# Reshaping a minibinder against a rhodanese-like domain

The target was a rhodanese-like domain-containing protein from the fungal order Taphrinales. Its site combined a largely hydrophobic helix face, a neighboring strand with exposed backbone, and loops bearing charged residues. Every structure and binding outcome described here was computed rather than measured.

Target sequence: MSAAKKNWYDSFPTPKSIPAQVSPEVLREMMLESAQDEDTAFVVVDVRRTDFTESAIPGAVNIPAQSFFLSLATLAKIFGDRTVIFHCQSSLGRGTRCAAWYDDYLEEHKLEGQSAILTGGIKAWREKFPDCLMKIPEEA

Starting minibinder, 65 residues: MSIYEKLKELLEELNQEPGKYANSRQAKIYKSFYKNLLEDVKDKDEEEKEIYFELFKEQLKILQQ

Modelled complex:
């Protein structure tokens, strides 16, 4: 057989955790409850890279999945005890893997915080809340 | 020209005009993230820094708009 295709995650460990799911409706409620807070008890992490286009969830930070594992220690320090809610297009691949890596890291290091997956990713969010989107600037 | 140098410039711009690229909460996270990334690689040579930061080139383009 020819050499197997390499996946972007082949150089990294296989994660063990199965993080909780957060629905678009629950996330929307969390956002409404925190609308006037200086800091939030959660952060949304959008792990899209080349497909991080057109629109995103307001307030989300983009950390490409391909760079995520190398950044785990830094991200855990920055996010602290927040709930980190990961997503990609559908949250079936990239988002799930990053959420699992983060959860493994939290458990391994006995850290506070939580890891979660936004069910259905940006696709589900756009369908449910088309009026709650942030425009992503076009590349120059 | 280098991705490393572009990241340093982005951090300076975020400190001066944080609303240009993201809301204040997002800007805080991006500043902390990239500041720590730069610190993590400070002792690597320029070629290693460029390879490391190649993964962030799309993000840098978006944040610089």
């Amino acid at each position: 057989m020819s050499a197997a295709k390499k996946n972007w995650y082949d150089s990294f460990p296989t994660p063990k955790s199965i993080p909780a799911q957060v629905s678009p409706e629950v996330l929307r409620e969390m956002m409404l409850e925190s609308a006037q807070d200086e800091d939030t008890a959660f952060v949304v992490v959008d792990v899209r890279r080349t497909d991080f286009t057109e629109s995103a969830i307001p307030g989300a930070v983009n950390i490409p999945a391909q760079s995520f594992f190398l950044s785990l220690a830094t991200l855990a320090k920055i996010f602290g005890d927040r709930t980190v809610i990961f997503h990609c297009q559908s949250s079936l691949g990239r988002g799930t893997r990053c959420a699992a890596w983060y959860d493994d890291y939290l458990e391994e290091h006995k850290l506070e915080g939580q890891s979660a997956i936004l069910t259905g990713g940006i696709k589900a969010w756009r369908e449910k809340f088309p009026d709650c989107l942030m425009k992503i600037p076009e590349e120059a | 020209m280098s991705i490393y140098e572009k990241l340093k410039e982005l951090l300076e711009e975020l400190n001066q005009e944080p609303g240009k690229y993201a809301n204040s909460r997002q800007a805080k996270i991006y500043k902390s993230f990239y500041k720590n990334l730069l610190e993590d690689v400070k002792d690597k040579d320029e070629e290693e820094k460029e390879i490391y930061f190649e993964l962030f080139k799309e993000q840098l383009k978006i944040l610089q708009q």

The binder's second helix lay against target strand residues V61 to I63 and the target helix spanning S71 to F79. Its third helix reached loops containing target R49, F52 and S67. Each mutant was made from, and compared with, the best binder so far, called the working design.

## The binder's second and third helices

Mutating L to R at position 55 and F to L at position 56 left the binder's predicted hold looser. Binder L55 had rested against target Q66 and S67, and binder F56 against the same serine. The mutant could not be placed reliably, so its contacts were unknown. A positive charge near target R49 or the loss of the aromatic ring could have been responsible.

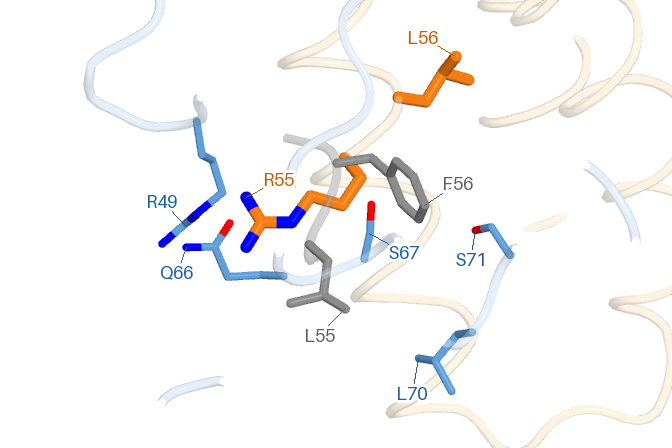
L to R at position 55 and F to L at position 56, overlaid on the earlier pose near target R49, Q66 and S67, with old side chains gray, new ones orange and target residues blue. Here and below, any dashes link polar atoms that lie close in one sampled model; a bond that most other predictions lack is treated as absent in the text.

With Y to I at position 30, F to K at position 33, D to K at position 40 and Q to L at position 59 introduced, predicted affinity fell sharply. Binder Y30 and Q59 had met the target strand, while binder F33 sat among target I63, S71, L75 and I78. Binder D40 had only grazed target T74. No dependable pose emerged. Burying lysine among hydrophobic groups is usually costly, although its effect could not be separated from the others.

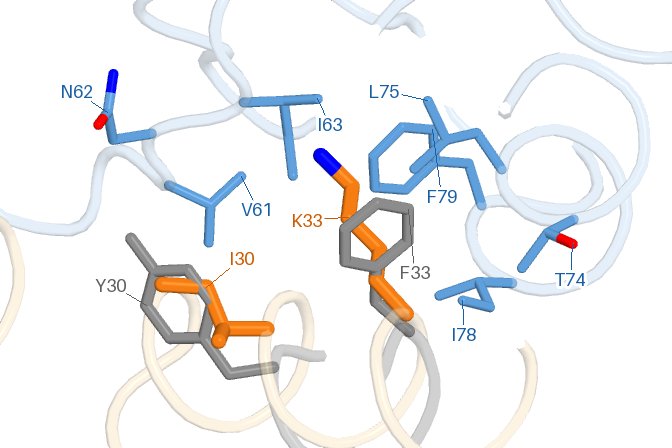
F to K at position 33 and Y to I at position 30, overlaid on the earlier pose near target V61, I63, L75 and I78.

After Q to Y at both positions 59 and 65, the binder was predicted to hold on more loosely than the working design. The glutamines had touched target N62 and A140, respectively. Bulky rings may have fitted poorly, but the mutant's placement was too uncertain to tell.

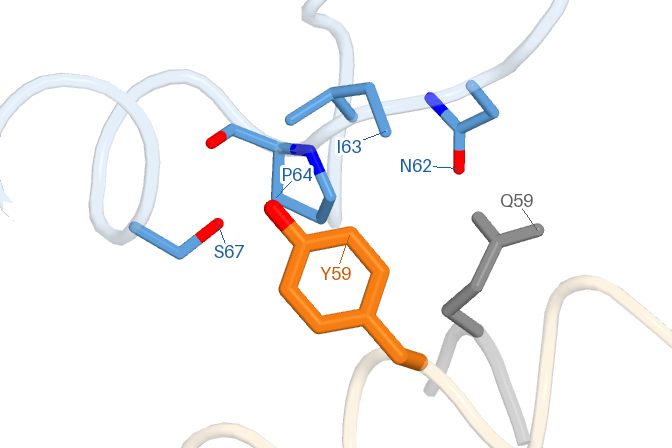
Q to Y at position 59, overlaid on the earlier pose near target N62 and P64.

Our calculations indicated that F to N at position 33 strongly disfavored complex formation. Phenylalanine had offered a broad nonpolar face to target I63, L75 and I78. No trustworthy pose was found, but a small, polar amide would probably cover that patch poorly.

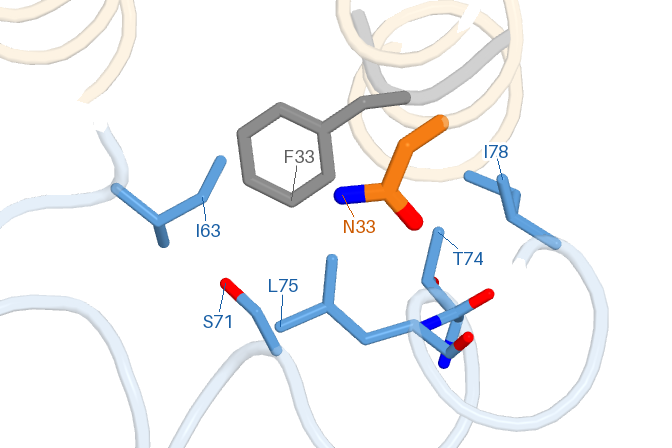
F to N at position 33, overlaid on the earlier pose near target I63, L75 and I78.

Mutating F to L at position 33 left the modelled hold far looser, with no well-defined pose. Leucine is hydrophobic but smaller than phenylalanine, and branched rather than flat. This suggested that the patch around target I63 and L75 needed the reach or shape of a ring as well as nonpolar character.

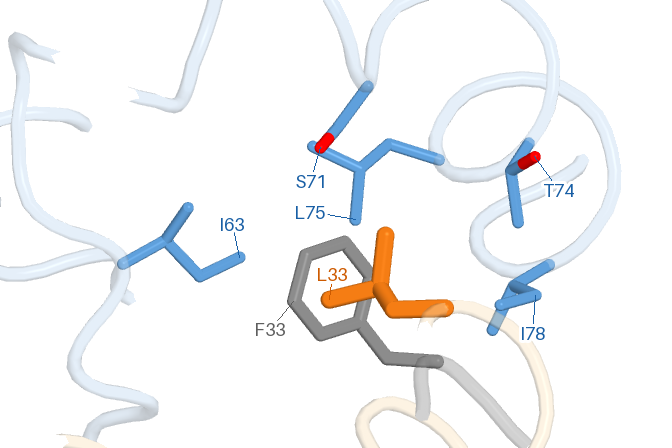
F to L at position 33, with target I63, S71, L75 and I78.

## Along the target strand

With Q to Y at position 26 introduced, computed affinity fell. The glutamine had lain along target G59, A60 and V61, hydrogen bonding to the backbone of A60. A rigid ring may have been unable to follow that surface or replace the bond, though the new contacts remained unresolved.

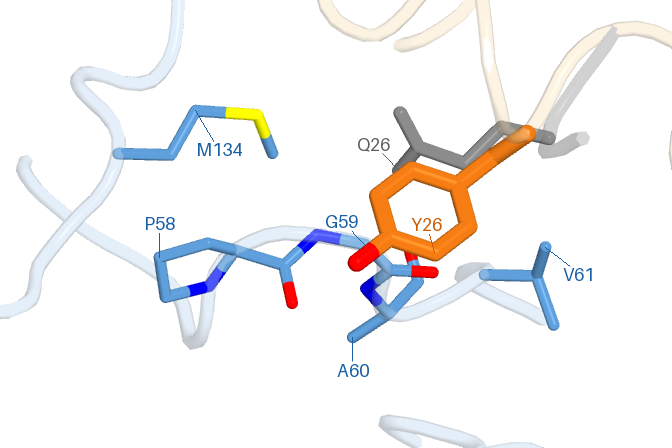
Q to Y at position 26, overlaid on the earlier pose near target G59, A60 and V61.

After Q to M at position 59, the binder was expected to hold on much more loosely, and it could not be positioned with confidence. Binder Q59 had touched target N62. Methionine has a similar length but lacks the amide, so polarity probably mattered here, consistent with the earlier mutants carrying leucine or tyrosine.

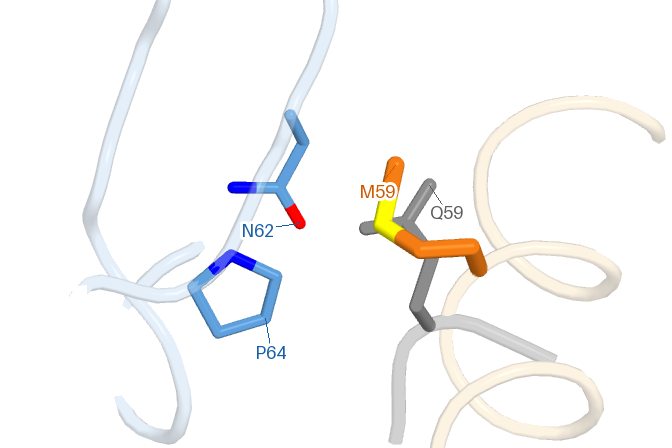
Q to M at position 59, overlaid on the earlier pose near target N62 and P64.

Our calculations indicated that I to N at position 29, together with I to P at position 62, strongly disfavored binding. Binder I29 had nestled against target V61, I78 and F79, and binder I62 against target F52 and P137. No reliable pose remained. Either mutation was a plausible cause, since asparagine brings polarity to a greasy patch and proline tends to break helices.

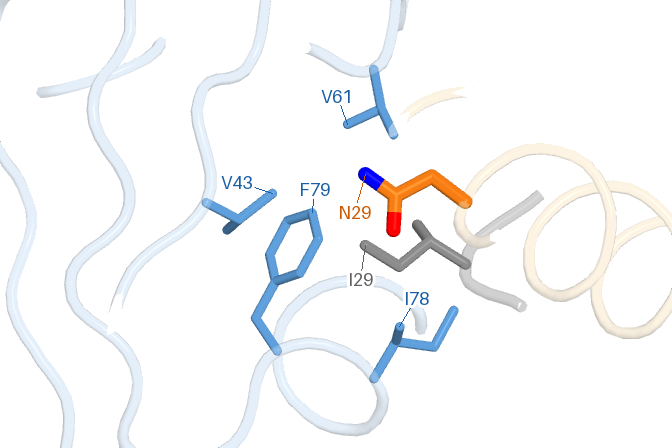
I to N at position 29, overlaid on the earlier pose near target V43, V61, I78 and F79.

## The target helix and its surroundings

Mutating Y to F at position 21 and F to Y at position 33 left the predicted hold far tighter. Binder Y33 kept the ring's earlier contacts, added target T74 and hydrogen bonded to target S71. Binder F21 reached target F52, M134 and P137, whereas Y21 had lacked a steady partner. Elsewhere, binder K44 gained a hydrogen bond to the backbone of target L70, and binder I51 settled against target S67 and L70.

Tyrosine at position 33 plausibly suited a hydrophobic patch with a polar edge, though neither mutation could be credited alone. Both entered the working design.

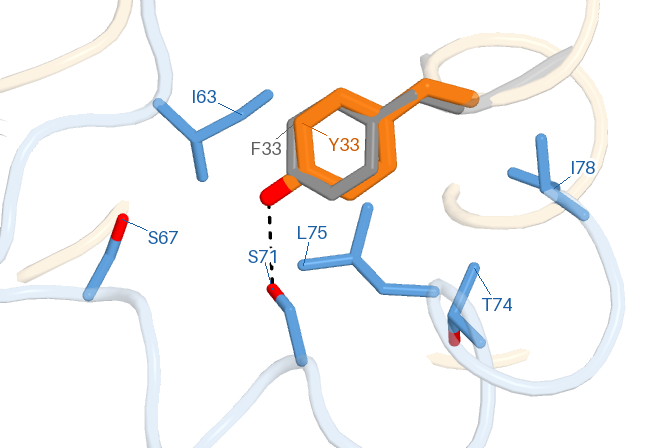
F to Y at position 33, with target I63, S71, T74, L75 and I78.

With Y to R at position 33 and L to A at position 55 introduced, predicted affinity dropped steeply, and no convincing pose was obtained. The mutant gave up the tyrosine that bonded to target S71 and the leucine that by then touched target R49, P64, Q66 and S67. Both binder helices may therefore have lost support.

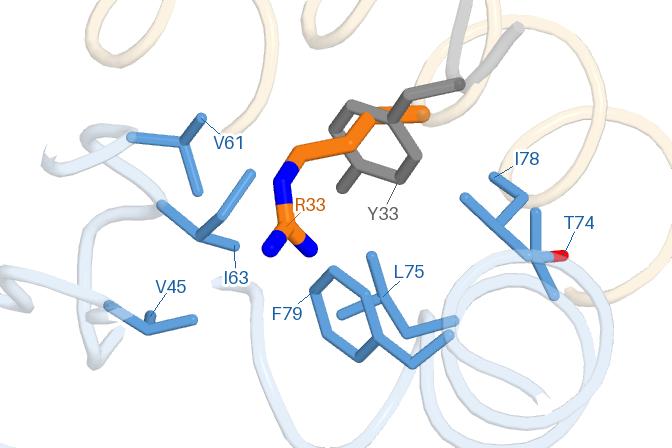
Y to R at position 33, overlaid on the earlier pose near target I63, L75, I78 and F79.

After N to E at position 36, the modelled binder held on far more loosely. A hydrogen bond to target K77 became a salt bridge, and the glutamate also touched target T74 and I78. However, binder F21 lost its contacts with target F52, M134 and P137. An attractive local charge pair may have come at the expense of the fit elsewhere.

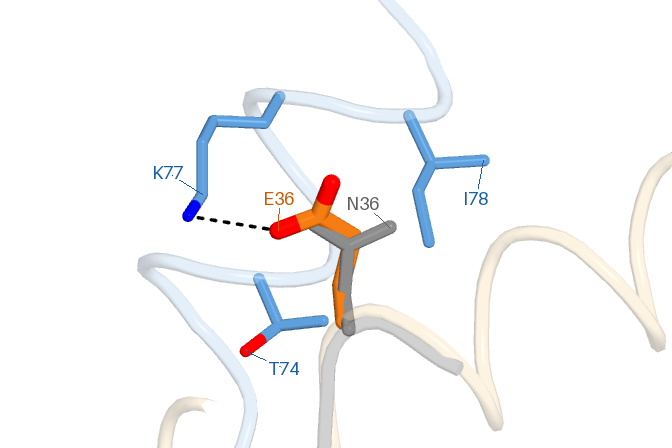
N to E at position 36, with target T74, K77 and I78.

Our calculations indicated that Q to L at position 26 with D to E at position 40 strongly disfavored complex formation. Binder L26 touched only target V61 and lacked glutamine's bond to the target A60 backbone. Binder D40 had hydrogen bonded to target T74, but the longer glutamate found no lasting partner. Binder F21 and R25 also lost contacts. The missing hydrogen bonds offered a possible explanation, without singling out either mutation.

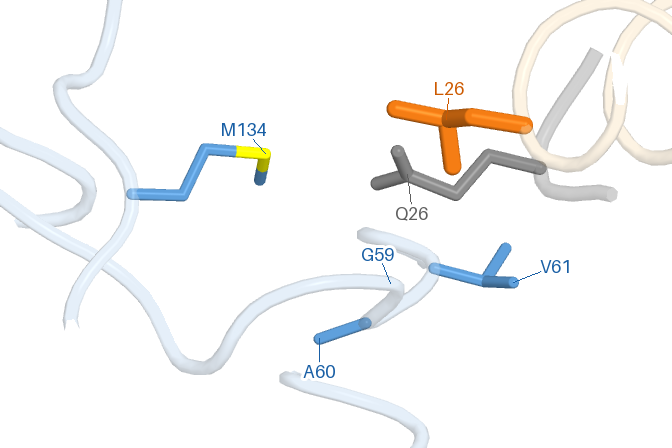
Q to L at position 26, with target G59, A60, V61 and M134.

## The loops around target R49

Mutating L to V at position 55 left the computed hold tighter, and valine was carried forward. It kept target R49, P64 and S67 as neighbors while giving up Q66. Binder E58 now pressed against target R49 and binder Q59 against target P64, although binder F21 lost target F52. The shorter side chain may have let the third helix settle closer.

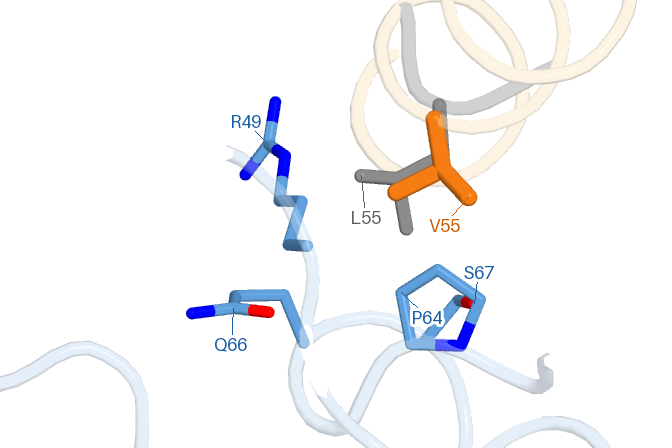
L to V at position 55, with target R49, P64, Q66 and S67.

With E to A at position 58 introduced, predicted affinity fell greatly. The salt bridge to target R49 vanished, and alanine made no stable contact. The binder shifted, gaining some contacts elsewhere, but its Y33 lost the bond to target S71 and its packing against T74 and I78. The charge pair apparently helped keep the whole binder in register.

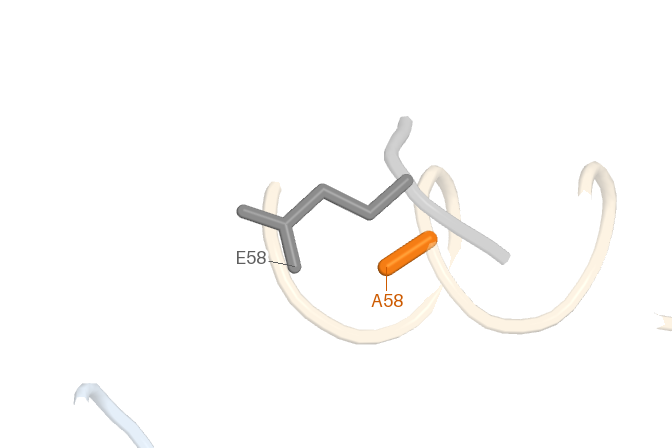
E to A at position 58, with the earlier binder overlaid on the new pose and no target residue near enough to draw.

## The edges of the interface

After A to K at position 22, Q to L at position 26, E to D at position 54 and L to F at position 63, the binder was predicted to hold on more tightly. All four mutations joined the working design. Binder L26 lacked the bond to the target A60 backbone, but kept target G59 and V61 and added M134. Binder K22 brushed target E138 to A140 and binder F63 brushed target P137, both from previously unengaged positions. Binder D54, like its predecessor, only grazed target R49.

Added nonpolar contact or a positive charge near the target's acidic tail may have helped. Since L26 had also appeared in a much poorer mutant, its own contribution remained uncertain.

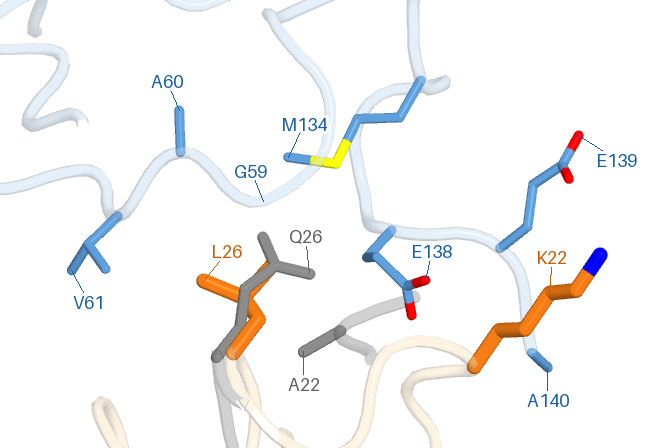
Q to L at position 26 and A to K at position 22, with target G59, V61, M134 and E138 to A140.

Our calculations indicated that E to Q at position 48 with I to V at position 51 was roughly neutral toward complex formation, and neither was kept. Both positions still touched target L70, and binder V51 also retained target S67. These conservative changes seemed to preserve the local fit, although binder N36 lost contact with target T74.

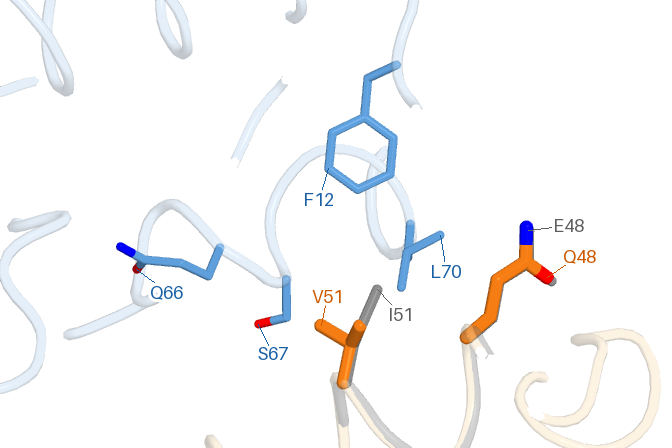
I to V at position 51 and E to Q at position 48, with target F12, Q66, S67 and L70.

Mutating L to I at position 26 and D to L at position 54 left the expected hold much looser, with no dependable pose. Isoleucine branches nearer the backbone and may have fitted less well against target G59, V61 and M134. The other mutation removed a negative charge just within reach of target R49, which could also have mattered.

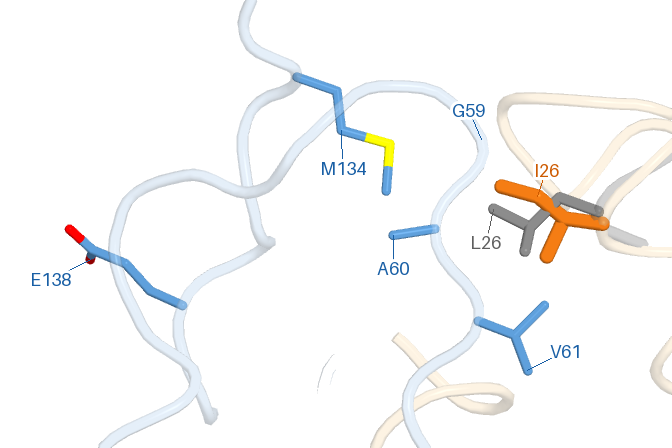
L to I at position 26, with target G59, V61 and M134.

With K to V at position 20 and I to W at position 62 introduced, modelled affinity fell. Binder K20 had lightly touched target E139 and A140, whereas valine had no steady partner. Binder I62 had rested on target F52, but tryptophan only skimmed target R49, F52, I136 and P137. The larger ring may have traded a snug contact for glancing ones.

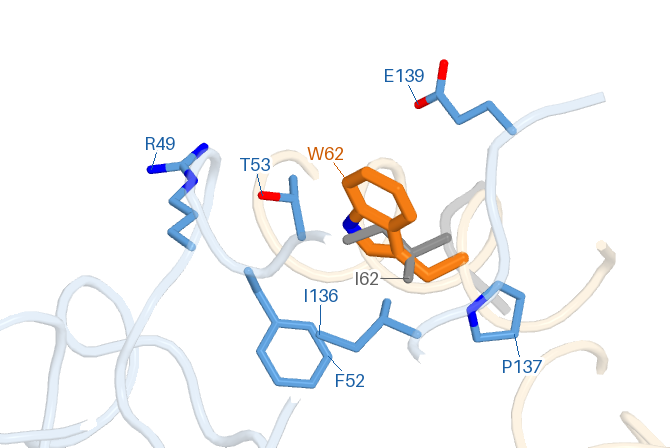
I to W at position 62, with target R49, F52, I136 and P137.

After S to L at position 32 and Y to L at position 52, the binder was predicted to hold on about as tightly as the working design, which stayed unchanged. Binder L32 only grazed target I78, where serine had packed. Binder L52 kept target S67 and L70 but lost tyrosine's hydrogen bonds to target L70 and S71. The contacts did not explain why these losses were tolerated.

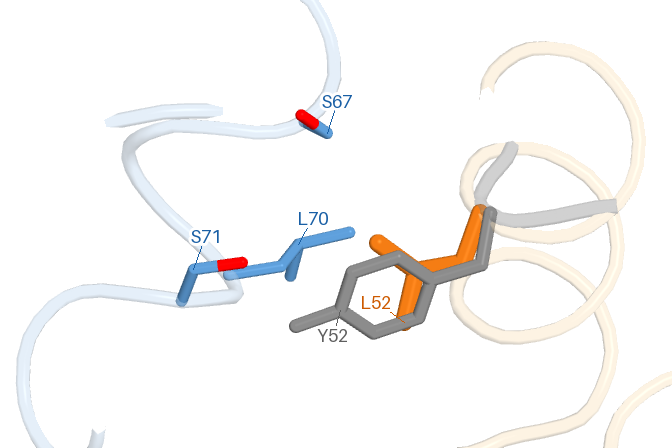
Y to L at position 52, with target S67, L70 and S71.

## The whole interface

The best design carried Y to F at position 21, A to K at position 22, Q to L at position 26, F to Y at position 33, E to D at position 54, L to V at position 55 and L to F at position 63. Its predicted binding was far better than that of the starting design, and its interface was modelled with confidence.

Final sequence: MSIYEKLKELLEELNQEPGKFKNSRLAKIYKSYYKNLLEDVKDKDEEEKEIYFDVFKEQLKIFQQ

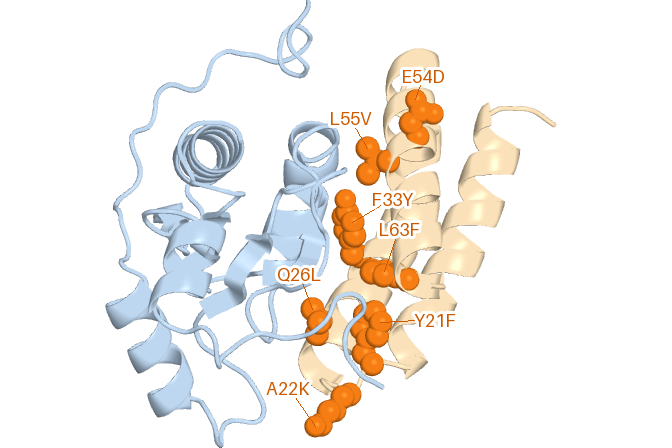
The final complex, with the target pale blue, the binder pale orange and side chains that differ from the start shown as orange spheres.

The predictions favored an aromatic ring at binder position 33 against target I63, L75 and I78, with tyrosine also bonding to target S71. On the binder's third helix, they favored compact valine at 55, glutamate at 58 to pair with target R49, and glutamine at 59, which ultimately hydrogen bonded to target N62.

Less direct evidence, from combined mutations, supported nonpolar binder residues F21, L26, I29 and I62, along with binder Y30 against the target strand and binder D40 bonding to target T74. Binder positions 32, 48, 51 and 52 tolerated the paired changes tried.

The predictions argued against nonaromatic residues at binder position 33, glutamate at 36, tyrosine at 26, and loss of the charge at 58 or the amide at 59. More tentatively, they also discouraged arginine or alanine at 55 and proline or tryptophan at 62.